# Nanobody replacements against the Gaiavirus minor tail protein

The target is the Gaiavirus minor tail protein, possibly a single domain of it: MRTRTLEVIAPITPDMEVDVLRWLNRESFEIMAEDRGLMVIDYIETELDPKTISRESRELMPDARWVEFKVVCKYQPEIEELLNQHLGRQDD

The starting nanobody, numbered sequentially along its chain: EVQLVESGGGLVQAGESLRLSCAASGSLFGIFLVGWYRQPPGKQREGVAAIILELFTVYAESVKGRFAISKANAKNTVYLQMNSLRPEDTAVYYCKVINALGPYWGQGTQVTVSS

Predicted structure:
Amino acid sequence: MRTRTLEVIAPITPDMEVDVLRWLNRESFEIMAEDRGLMVIDYIETELDPKTISRESRELMPDARWVEFKVVCKYQPEIEELLNQHLGRQDD
Amino acid sequence: EVQLVESGGGLVQAGESLRLSCAASGSLFGIFLVGWYRQPPGKQREGVAAIILELFTVYAESVKGRFAISKANAKNTVYLQMNSLRPEDTAVYYCKVINALGPYWGQGTQVTVSS
């Protein structure tokens, strides 16, 4: 089995929740990951220090919490190439 | 900074299909959400379909089974395939991206579905 961590930073505001917060939990990601041949083994949210966010973004969204999402998945090596195609040129 | 351009809207009859495209330019590192929203006449904008964390697809209940979101490999383009269109799908459709720097919206493309 191989492991992949999906990481993104996003502004989370109270008024975006109907579409997004409903899906931002471990159980929802476990369901979606199973369709892709992935097993979720960890789900981590880390609230970022506002000082790391640009002034422009903070002014545009003064009520936002800036959260780094990490979803740690296991998968069989056979799907590695398909997984990389879905993620595109995002790899570091 | 991301610029988004939608295309593919138009006038169709109920039961027909349309495919919307959203071409993105600029840097797309760290995309939390890319997707489609719509604003029906006289109503608030609502979510339609999205790709979250670059991999996971979600749909509004009203479009499940009829609409499909997809992403073109290496083209910075997101598609919305809309099948079995209904008059209630009539709306301006917007592409949206959320990354660490905030939300970005396209200018919208009109979809009109007549009986």

All structures here are models, so every effect on binding is computed rather than measured.

1. What does F56I do in the binder's CDR2, where F56 packs against target L6, F29, M32 and A33? The mutant is predicted to bind worse than the reference, the best design so far (here the starting one). Its position on the target becomes uncertain. Isoleucine is hydrophobic too, but probably cannot span this patch as the ring does.

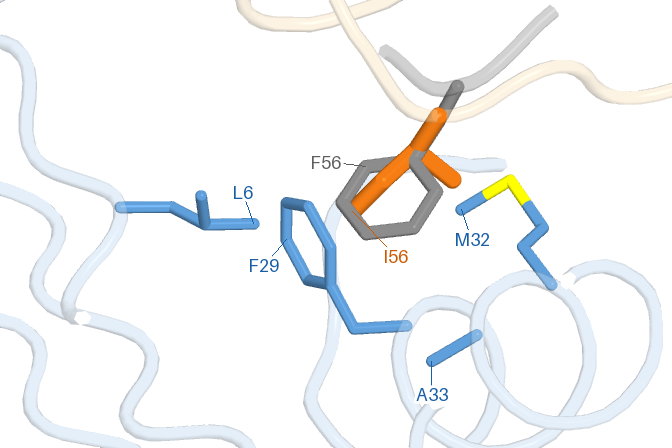
F56I beside target L6, F29, M32 and A33, with the old side chain gray, the new one orange and target residues blue. Dashes in these pictures mark polar contacts in a single prediction; the discussion ignores those that don't recur across predictions.

2. CDR1 residue I31 only grazes target V8, so what follows from I31V? The replacement is predicted to be neutral, and the reference stands. Valine grazes V8 too, and despite some shifts in packing elsewhere, the missing carbon seems to matter little.

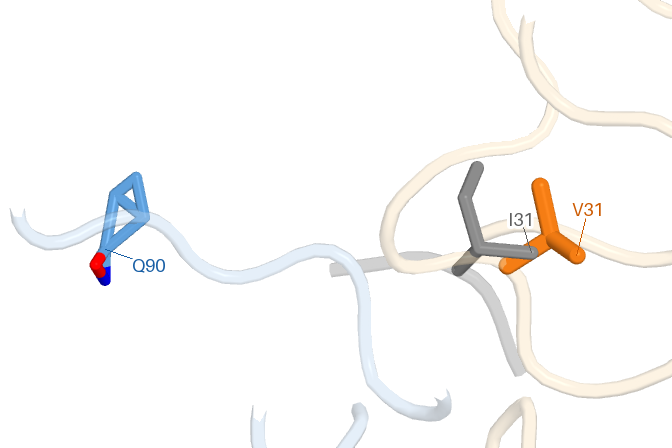
I31V, shown with target Q90.

3. How does N99W fare in CDR3, where N99 lightly brushes target I9, A10 and P11? The predicted effect is negative. No reliable binding arrangement emerges, perhaps because the bulky indole has no room beside this target strand.

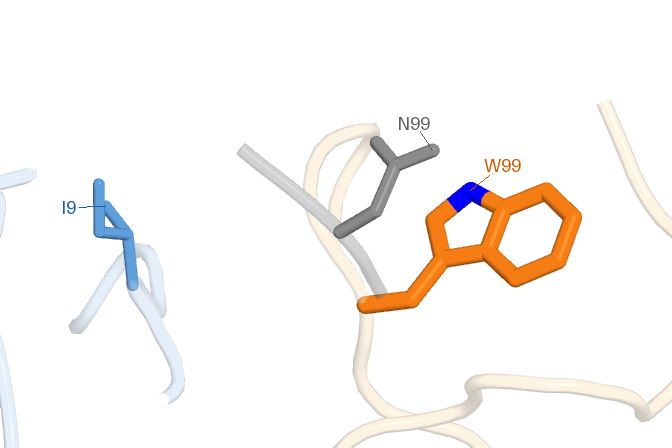
N99W, shown with target I9.

4. CDR1 residue F32 rests on target V8, A10, V20, L24 and F69. What happens with F32L? It is predicted to boost binding and becomes the reference. Leucine keeps all these partners except V20. Binder L33 and A50 gain packing on target W23, and binder Y37 on target D19, while CDR3 loses some on target I9 and P11. The smaller hydrophobic side chain may let the binder settle more comfortably.

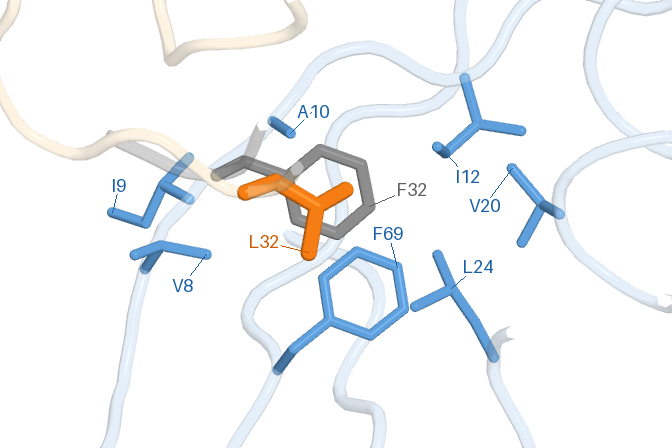
F32L among target V8, I9, A10, I12, V20, L24 and F69.

5. What comes of I52V+P103S, given that I52 in CDR2 contacts target W23, L24, F29 and M32, and P103 in CDR3 contacts target M16? The pair is predicted to be very damaging, and the model cannot place the binder with confidence. Valine may leave a hydrophobic gap and serine may loosen the loop, but their effects cannot be separated.

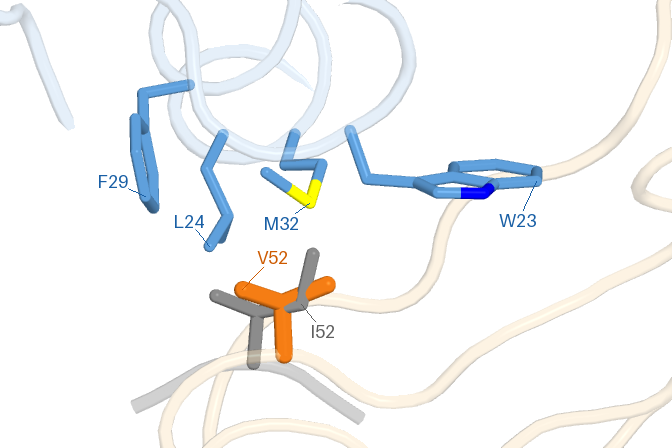
I52V beside target W23, L24, F29 and M32.

6. Binder N99 skims target I9, A10 and P11, while A100 forms a backbone-to-backbone hydrogen bond with I9. What is the effect of N99S+A100S? The mutant is predicted to bind better, and both serines enter the reference. S99 remains in light contact with A10 and P11, and S100 now bonds to the I9 backbone through its side chain. A small hydroxyl plausibly suits this strand edge, though either replacement could supply the gain.

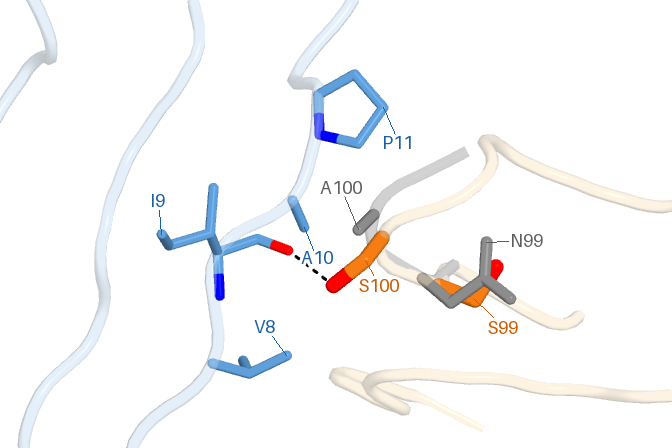
N99S+A100S along target V8, I9, A10 and P11.

7. How does CDR1 respond to L32G+L33A, when L32 covers target V8, A10, L24 and F69, and L33 touches target W23? The predicted effect is strongly negative, with no dependable pose. Trimming both leucines probably strips away too much hydrophobic contact, and glycine may add flexibility.

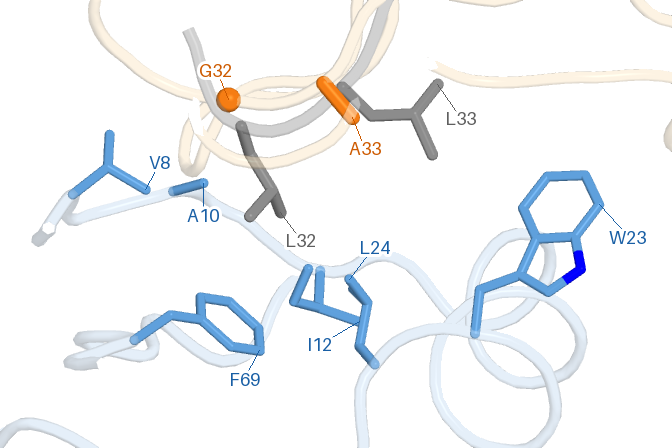
L32G+L33A laid onto the reference's pose, with target V8, A10, I12, W23, L24 and F69.

8. What about L32I+V58A, which alters that same leucine and a CDR2 valine lying against target W23? It is predicted to diminish binding sharply, and the docking is left in doubt. Isoleucine branches closer to the backbone and may fit the pocket poorly, although a contribution from V58A cannot be excluded.

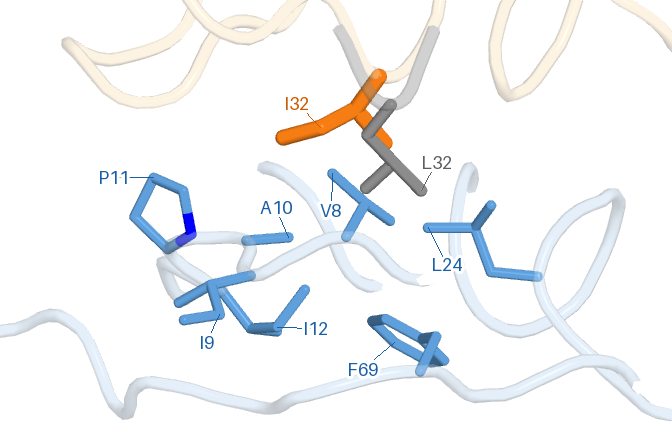
L32I among target V8, I9, A10, P11, I12, L24 and F69.

9. G102 in CDR3 makes only glancing contact with target P11 and M61. Where does G102L lead? This mutant is predicted to bind far worse. Yet leucine packs on target L60 and M61, and binder P103 also reaches M61. These contacts do not explain the loss; the loop may need a backbone shape that glycine adopts more easily.

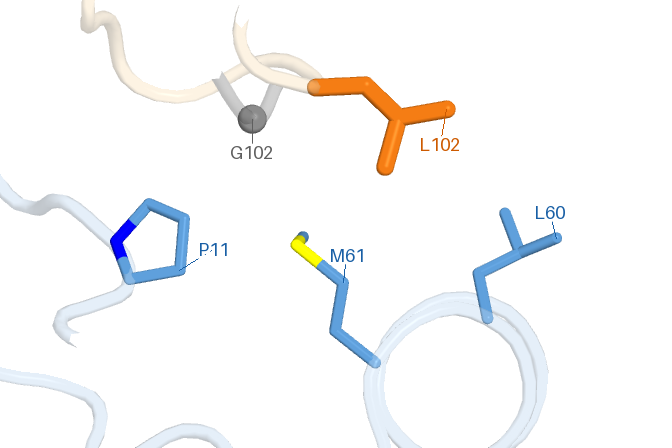
G102L near target P11, L60 and M61.

10. What does I31P+T57V bring, with I31 just reaching target V8 and CDR2 residue T57 just reaching target M32 and R36? The combination is predicted to be damaging. V57 keeps the faint contacts, but P31 has no lasting partner. Hydrogen bonds from binder K71 and S100 to the backbone of target H86 and I9, respectively, disappear, while binder Y37 gains packing on target W23. Proline may distort CDR1, though T57V could also be responsible.

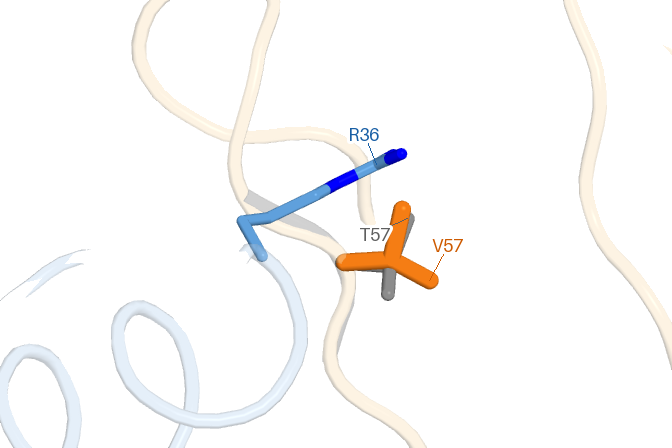
T57V, shown with target R36.

11. In CDR2, L55 packs on target R36, L83 and H86 and hydrogen-bonds to R36 through its backbone; in CDR3, I98 lies against target M16. How does L55Q+I98H turn out? The predicted effect is heavily negative, and no convincing complex forms. Both replacements put polar groups where aliphatic side chains were packing, so either could be costly.

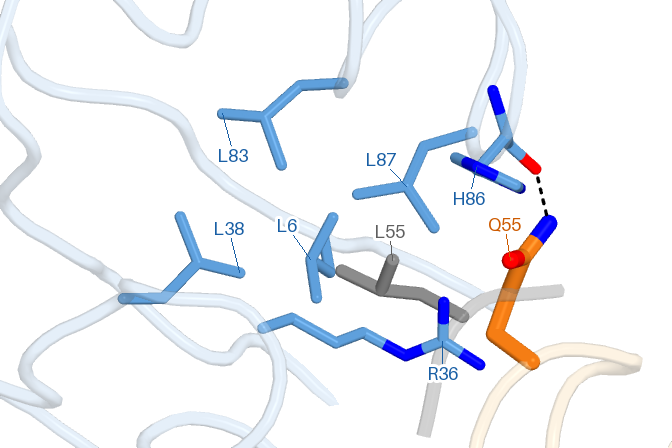
L55Q among target L6, R36, L38, L83, H86 and L87.

12. What results from L32M+L53N, where L32 occupies its pocket by target F69 and CDR2 residue L53 meets target L6, V8, F29 and V71? Much worse binding is predicted, with the binder's placement unresolved. An amide among wholly nonpolar partners is a likely cause, but the more flexible methionine may contribute.

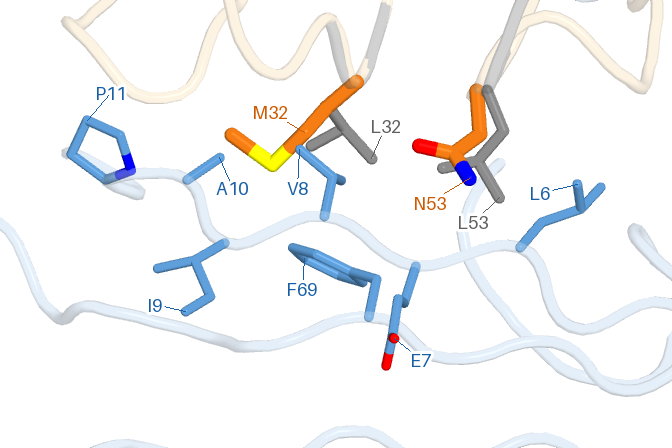
L32M+L53N laid onto the reference's pose, with target L6, E7, V8, I9, A10, P11 and F69.

13. Binder F56 now contacts target L38 as well as L6, F29, M32 and A33. What does F56V do? It is predicted to be severely damaging and yields no trustworthy pose. As with isoleucine, a short, branched side chain probably leaves this broad patch underfilled.

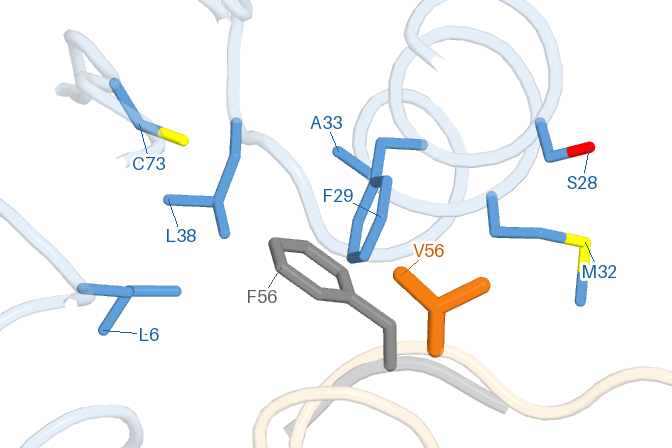
F56V among target L6, S28, F29, M32, A33, L38 and C73.

14. How does I98F alone affect the binder, given the isoleucine's contact with target M16? It is predicted to diminish binding greatly. The ring keeps M16 and adds target P11 and I12, but binder S100 loses its hydrogen bond to target I9. The extra bulk may push CDR3 out of position.

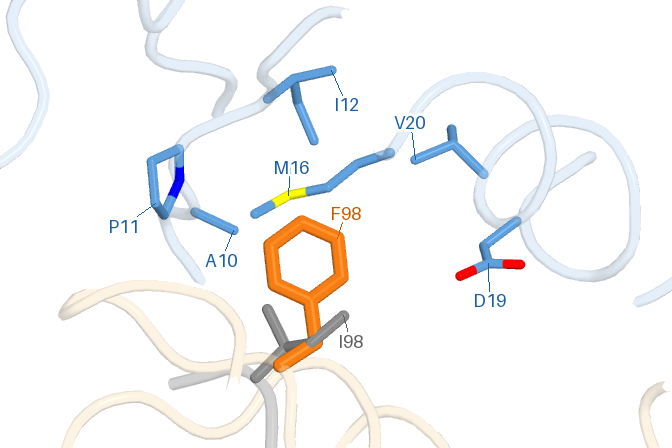
I98F beside target A10, P11, I12, M16, D19 and V20.

15. Binder L53 and F56 share target L6 and F29 as packing partners. What is the outcome of L53T+F56A? The mutant is predicted to bind much worse, and the models give no clear docking. Shrinking both side chains likely hollows out the hydrophobic center of the interface, consistent with the other replacements at 56.

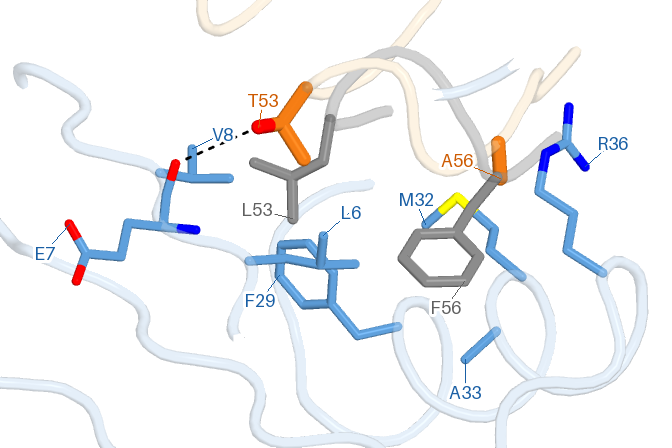
L53T+F56A near target L6, E7, V8, F29, M32, A33 and R36.

16. What happens with V58G+L101M, where V58 leans on target W23 and CDR3 residue L101 hardly reaches target M61? The pair is predicted to be advantageous and becomes the reference. G58 only brushes target W23 and M32, and M101 stays in faint contact with M61. Binder L55 gains target L6 and binder I98 gains target D19, while binder I52 loses target L24. Removing the valine may allow closer seating, but neither replacement is tested alone.

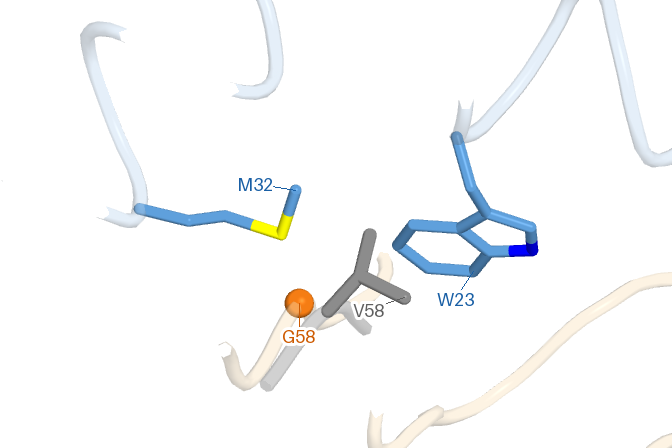
V58G beside target W23 and M32.

17. How does L53I+S100V compare, when L53 packs on target L6, V8, F29 and V71, and S100 bonds to the backbone of target I9? A large negative effect is predicted. I53 no longer reaches V71, and binder L55 loses L6. V100, lacking a hydroxyl, merely grazes target I9, P11 and W66. Poorer packing, the missing hydrogen bond or both could account for the drop.

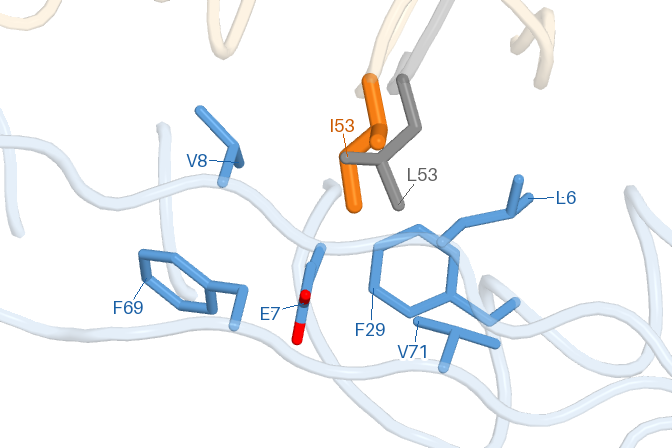
L53I among target L6, E7, V8, F29, F69 and V71.

18. Binder I31 has slight contact with target V8, and G58 with target W23 and M32. What does I31Y+G58W do? It is predicted to bind far worse. Y31 still only skims V8, and W58 packs on W23. However, binder L53 loses target L6, binder F56 loses target L38, and binder K71 loses its bond to target H86. The indole may pry CDR2 away, though tyrosine's share is unknown.

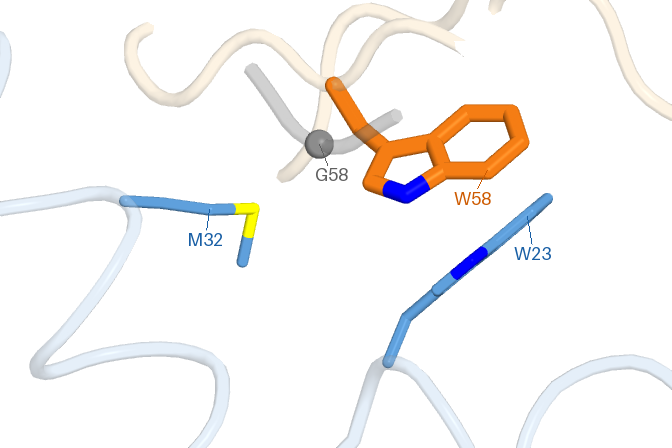
G58W beside target W23 and M32.

The best design overall is mutant 16, which carries F32L+V58G+N99S+A100S+L101M and is predicted to bind far better than the start: EVQLVESGGGLVQAGESLRLSCAASGSLFGILLVGWYRQPPGKQREGVAAIILELFTGYAESVKGRFAISKANAKNTVYLQMNSLRPEDTAVYYCKVISSMGPYWGQGTQVTVSS

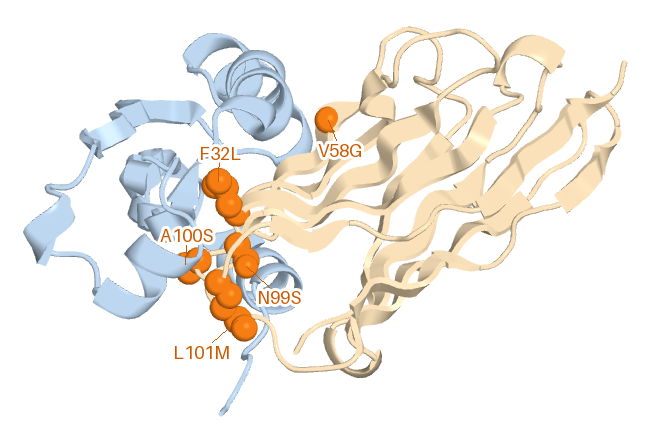
The whole final complex, with the target pale blue, the binder pale orange and side chains that differ from the start as orange spheres.

The predictions favor a closely fitted hydrophobic interface. In CDR2, that means phenylalanine at 56 and leucine at 53 over the target patch around L6, F29 and V71, flanked by I52 on target W23, F29 and M32, and L55 on target R36, L83 and H86. In CDR1, leucine is favored at 32, against target A10, L24 and F69, with L33 on target W23. In CDR3, I98 and P103 cover target M16, and glycine is preferred at 102. Serines at 99 and 100 are favored as a pair, as are G58 and M101.

Polar contacts complete the modeled interface: binder S100 and K71 bond to the backbone of target I9 and H86, respectively, while target D19 takes a hydrogen bond from binder Y37 and a salt bridge from binder K96. The latter three binder residues were never varied.

The predictions disfavor shortening 56 or adding bulk at 98, 99 and 102. Evidence from paired replacements also argues against smaller, polar or differently branched side chains at the main hydrophobic positions, and against a large ring at 58. New contacts alone are a poor guide, since several mutants gain them and are still predicted to bind worse.